Student: The target is a PilZ domain-containing protein from Spirochaetota, with this sequence: MWRISVLNKRSDNRRKQTRFSVDVDGFYYYGGKWVKCKIYDLNLDGAGLRLNQFFVKDDIIKLKFGIDDELNSIDSVVVNVNGPRIGVHFVNVDEFDVDFLRRVINSLSKRFKI

The starting minibinder is: MSRARRFFEEALRRKMRRARTMEQAEEVARKAFGFLDGSTYLFSPEDYRAARELVDALYRRALRELQ

Backbone model:
Amino acid sequence: MWRISVLNKRSDNRRKQTRFSVDVDGFYYYGGKWVKCKIYDLNLDGAGLRLNQFFVKDDIIKLKFGIDDELNSIDSVVVNVNGPRIGVHFVNVDEFDVDFLRRVINSLSKRFKI
Amino acid sequence: MSRARRFFEEALRRKMRRARTMEQAEEVARKAFGFLDGSTYLFSPEDYRAARELVDALYRRALRELQ
């Protein structure tokens, strides 16, 4: 079971995607296998992750996550690091990826009134 | 040595070797300490102490080389 714990209003973020605080299990590809992590926020441009591995800015991470048993992978790049928490920006995003992200975000926002 | 420590130390060495300024080396060290302190459950006390010592040692070496 996951929930959006905090929703950000769009008042000051017209040029940025709405961020959603989430608690979603995901996976990153490391050492030849998919390793579990937590996704703690998400929008169309990127995600916040909590990992059990040391990364620095500009590292590339393959992520896999989803909703209701639909898991899809997306490439990302590390843009900030704070302890085991990192921020990533999605890269090589095509129309399928955008549609997938919109469906995930829409599903998450339906758990709370907008 | 644990797997967590091995992976951390390998990543640390790689990132510190890429530092080209004292500011970059400091940033790598700060992020490495932040990871260790936020991830203590991954390490035995012995491995945690050894990992912290390596961060300090590699940072000091990088500063000498970059001066």

All structures and binding effects here are computational predictions, not measurements.

What does G34Q do, in the binder's second helix?

Tutor: Computed binding stays about level. Glutamine adds a polar side chain where glycine has none, but neither design has a reliable placement on the target. The starting sequence remains the parent.

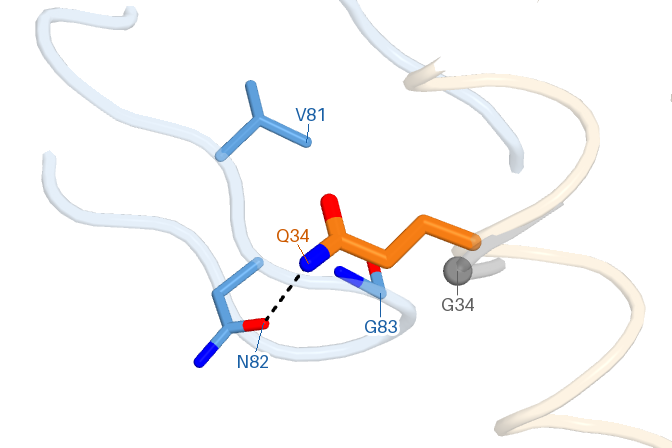
G34Q near target V81, N82 and G83, with the old side chain in gray, the new one in orange and target residues in blue. Dashes in these pictures mark polar contacts in a single prediction; the description keeps to bonds found in a majority of the models.

Student: What about L12I in the first helix, together with G34K?

Tutor: Computed binding goes down, so both are dropped. The binder's position is still uncertain, leaving no contacts to explain the decline or assign it to either mutation.

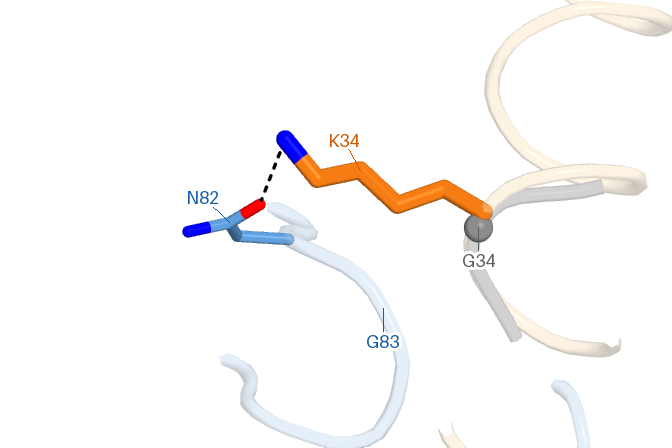
G34K beside target N82 and G83.

Student: And A11M with A32I?

Tutor: This pair also lowers computed binding and is discarded. It adds hydrophobic bulk to the first and second helices, but without a dependable model of the complex the cause is unclear.

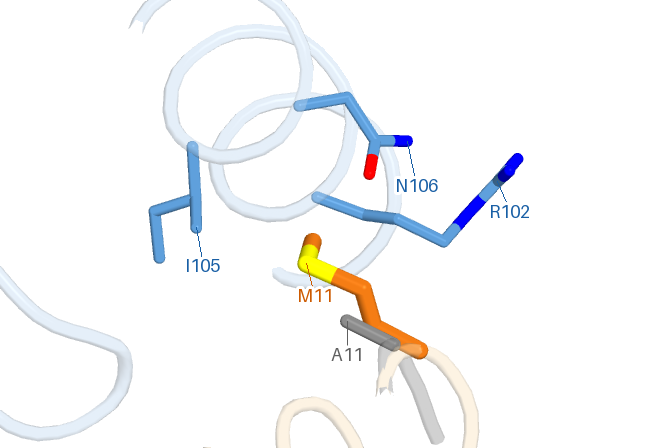
A11M with target R102, I105 and N106, the old binder superimposed on the new pose.

Student: How does F7I fare with L42Y?

Tutor: Computed binding falls, and the parent stands. The first helix loses an aromatic ring and the second gains one, but again there are no trustworthy contacts to interpret.

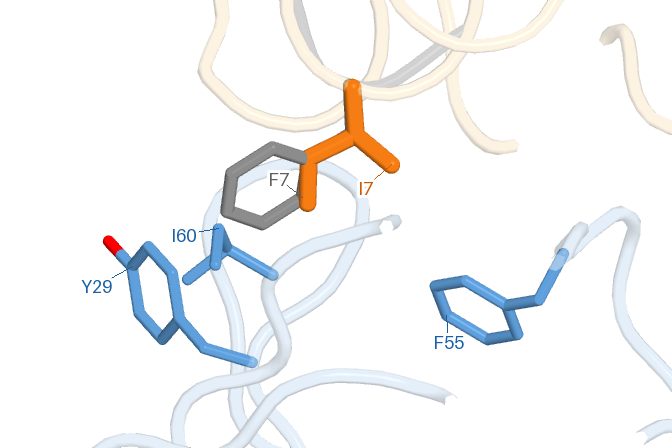
F7I with target Y29, F55 and I60, the old binder overlaid on the new pose.

Student: What happens with F7A alone?

Tutor: Computed binding goes up, and this variant becomes the parent. The binder now takes a defined position, with its A7 just grazing target Y30 and Q53. Alanine contributes so little contact that the gain may come from removing a ring that hindered this arrangement.

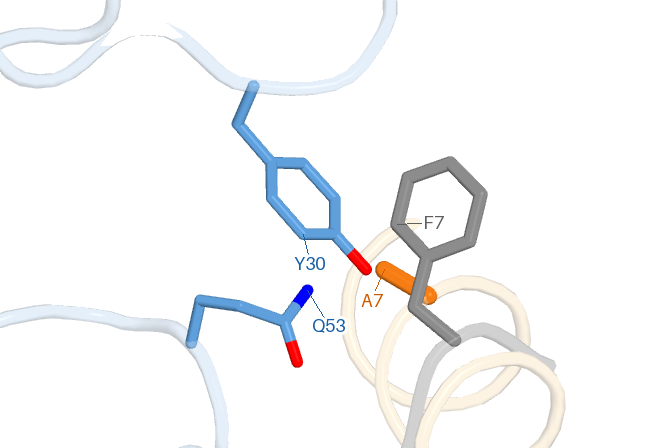
F7A next to target Y30 and Q53.

Student: What does G34Q do on this parent?

Tutor: Computed binding is essentially unchanged, so it is not kept. The binder's glycine lightly brushes target G83 and P84, while glutamine skims V81, N82 and G83. Neither makes a substantial contact.

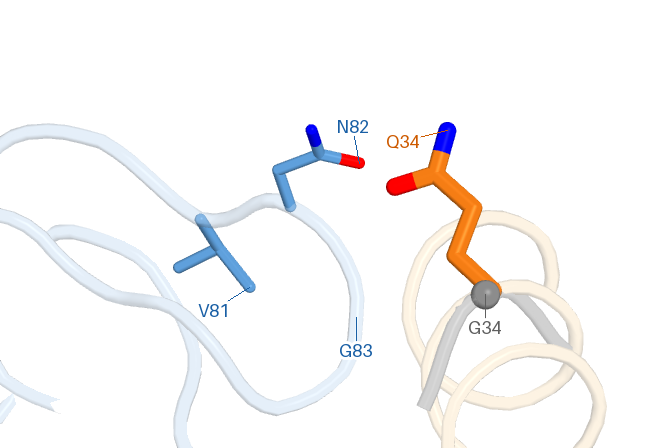
G34Q alongside target V81, N82 and G83.

Student: And its neighbor, with F35V?

Tutor: Computed binding drops sharply, and the mutation is rejected. In the parent, binder F35 rests against target N52, Q53, F54 and P84. With valine, the complex is no longer reliably placed. A short, branched side chain probably cannot span those loop residues as the broad ring does.

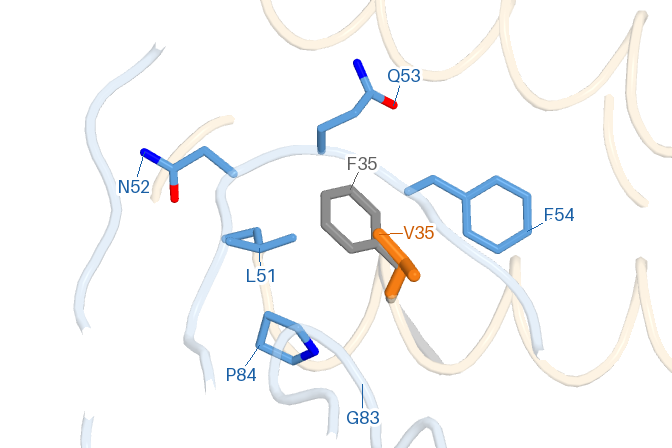
F35V among target L51, N52, Q53, F54, G83 and P84, the variant superimposed on the earlier design's pose.

Student: What about L12I by itself?

Tutor: Computed binding goes down, so leucine stays. Binder L12 makes only glancing contact with target F54, yet isoleucine leaves the docking uncertain. That contact hardly explains the loss, though branching close to the backbone may suit the helix less well.

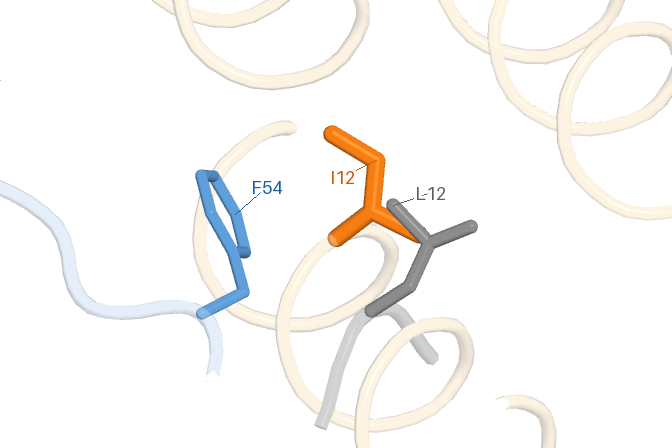
L12I near target F54.

Student: How do R14A and F35L do together?

Tutor: Computed binding goes down a long way, and neither is carried forward. Binder R14 has no persistent contact with the target, whereas replacing F35 removes the ring lying on target N52, Q53, F54 and P84. The defined placement disappears. Given the valine result, I suspect F35L, but this variant does not isolate it.

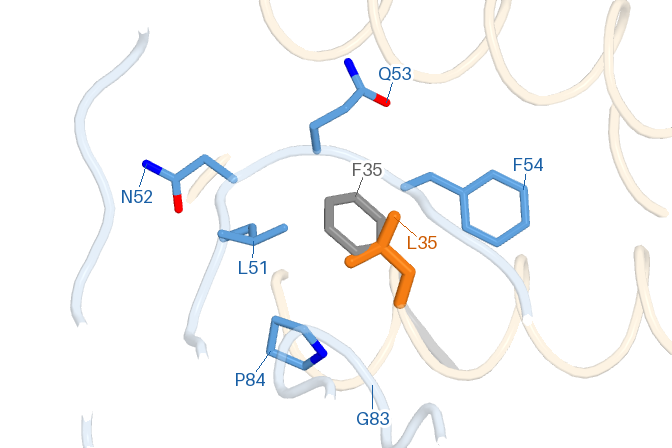
F35L among target L51, N52, Q53, F54, G83 and P84, the variant overlaid on the earlier design's pose.

Student: And E26R with K31L, both in the second helix?

Tutor: Computed binding rises, making this the new parent. Binder position 26 has no lasting target contact with either residue. K31 lies against target F54 and V81 and hydrogen bonds to the V81 backbone. Leucine gives up that bond, keeps both neighbors and adds target V56. A nonpolar side chain plausibly suits this hydrophobic patch better, although the charge reversal at 26 could also contribute.

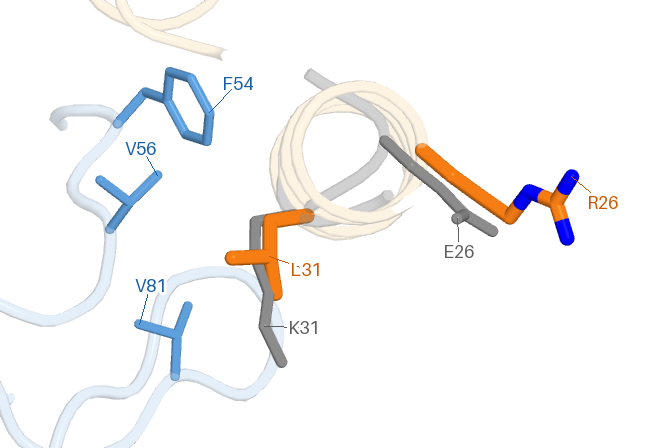
K31L and E26R, with target F54, V56 and V81.

Student: What comes of G34Q in this background?

Tutor: Here computed binding goes up, and the mutation joins the parent. Glycine only brushes target G83. Glutamine now sits against target N82 and G83, hydrogen bonding to N82 and to the backbone of G83. Perhaps the preceding pair of mutations positions the helix so that the amide can reach its partners. A mutation's value can depend on the surrounding sequence.

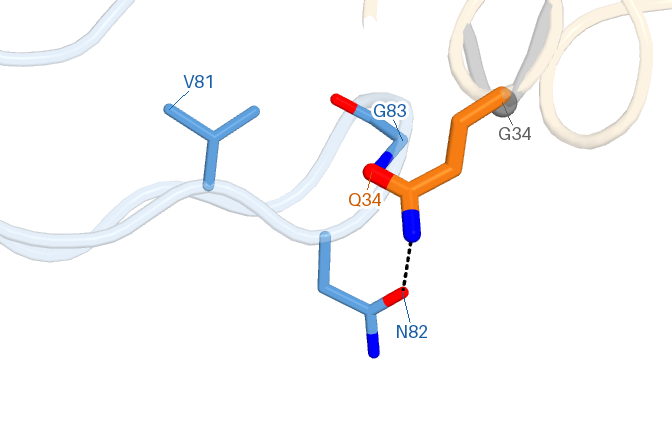
G34Q with target V81, N82 and G83.

Student: Back in the first helix, what does F8A do?

Tutor: It brings a steep fall in computed binding, so F8 is retained. The binder's ring presses against target F54, and with alanine no reliable complex emerges. Unlike F7 next door, this phenylalanine appears to support the interface, probably through that aromatic contact.

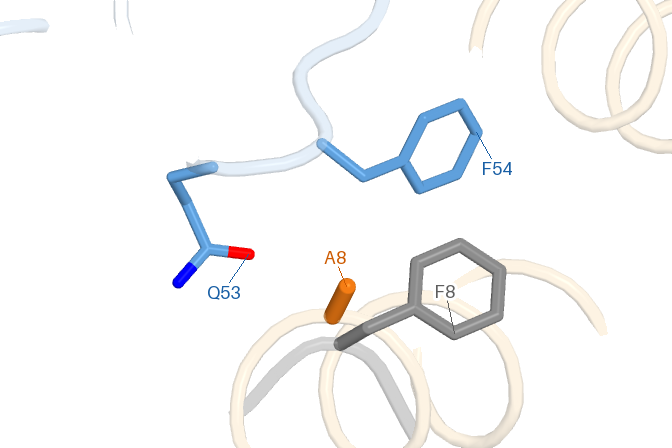
F8A beside target Q53 and F54.

Student: And A50E, in the third helix?

Tutor: Computed binding holds about steady, and the parent is unchanged. Neither alanine nor glutamate makes sustained contact with the target, so the added charge seems to have no partner there.

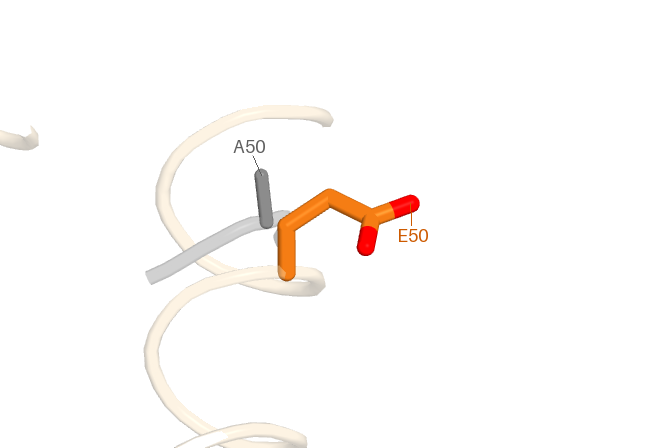
A50E, with no target residue close enough to be drawn.

Student: What about L12Y combined with K15Y?

Tutor: Computed binding goes up, and both enter the parent. At binder position 12, tyrosine takes over leucine's contact with target F54. Binder K15 lies along target F54, F55 and V56 and forms a salt bridge with D59. Tyrosine keeps those hydrophobic neighbors, also rests on D59, and replaces the salt bridge with a hydrogen bond.

Elsewhere, binder Y41 loses its hydrogen bond to target R50. The extra aromatic surface may outweigh that loss, but neither tyrosine can be credited alone.

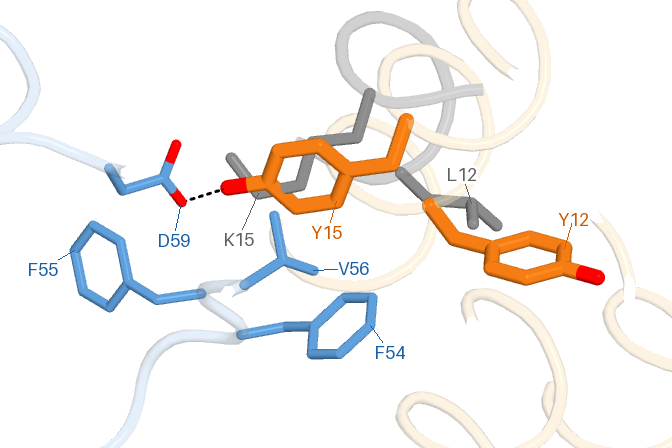
K15Y and L12Y, with target F54, F55, V56 and D59.

Student: How does A7E turn out?

Tutor: There is no clear shift in computed binding, so alanine stays. Binder A7 grazes target Q53, while glutamate leans against target Y30. The position evidently has room for more than a methyl group, but the new contact brings no predicted benefit.

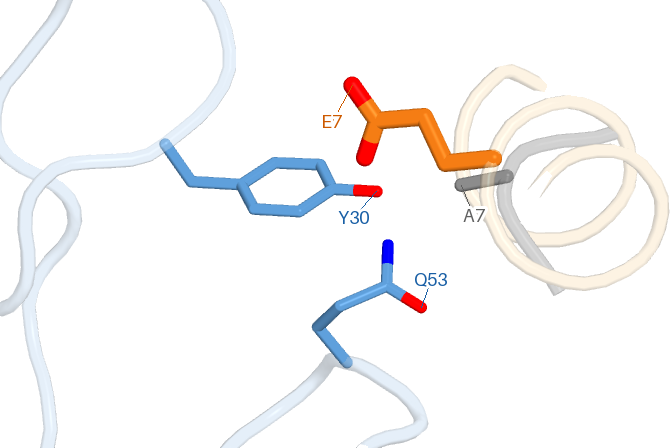
A7E near target Y30 and Q53.

Student: And Y15R?

Tutor: Computed binding goes down heavily, and tyrosine is kept. Arginine forms a salt bridge with target D59 and still touches F54 and V56, but it loses tyrosine's close fit against F55 and D59. Binder Y41 gains contact with target R50, which does not compensate. The likely lesson is that a ring covering the hydrophobic patch, with a hydroxyl for D59, serves better here than a charge pair.

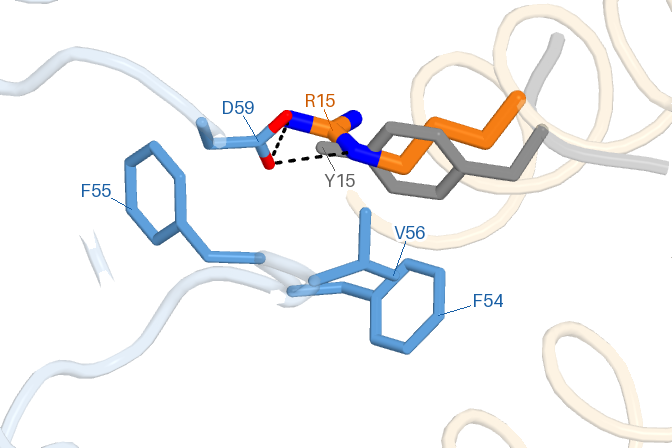
Y15R with target F54, F55, V56 and D59.

Student: Which design is best overall?

Tutor: The one carrying F7A, L12Y, K15Y, E26R, K31L and G34Q. Its computed binding is far above that of the start, and its interface is modelled with confidence. Its sequence is: MSRARRAFEEAYRRYMRRARTMEQAREVARLAFQFLDGSTYLFSPEDYRAARELVDALYRRALRELQ

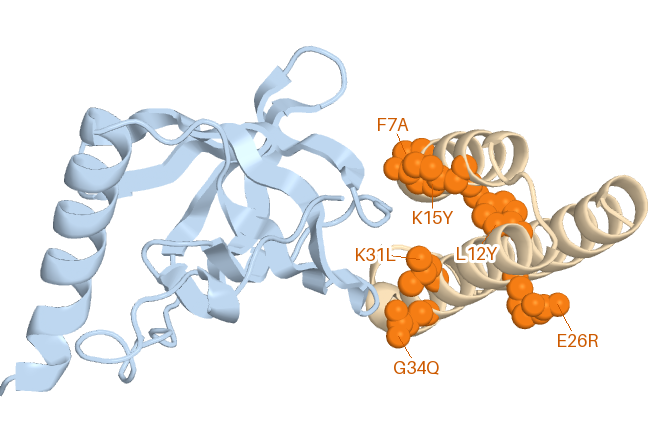
The whole final complex, with the target in pale blue, the binder in pale orange and side chains that differ from the start as orange spheres.

Student: So what does this target want from a binder?

Tutor: The predictions favor surrounding target F54 with aromatic and nonpolar side chains from the first two helices: binder F8, Y12, Y15, L31, A32 and F35. The strongest evidence is for phenylalanine at 8 and 35 and tyrosine at 15, which also reaches target F55, V56 and D59. Leucine at 31 extends the hydrophobic contact to target V81, though it and Y12 were each tested only with a partner mutation.

Around that core, the predictions favor glutamine at binder position 34, where it can hydrogen bond to target N82 and the G83 backbone. Binder Y41 hydrogen bonds to target N52 and L42 rests against it, though neither was varied alone. Alanine is enough at binder position 7.

They argue against phenylalanine at 7, isoleucine at 12, shrinking the rings at 8 or 35, and trading the tyrosine at 15 for arginine to gain a salt bridge.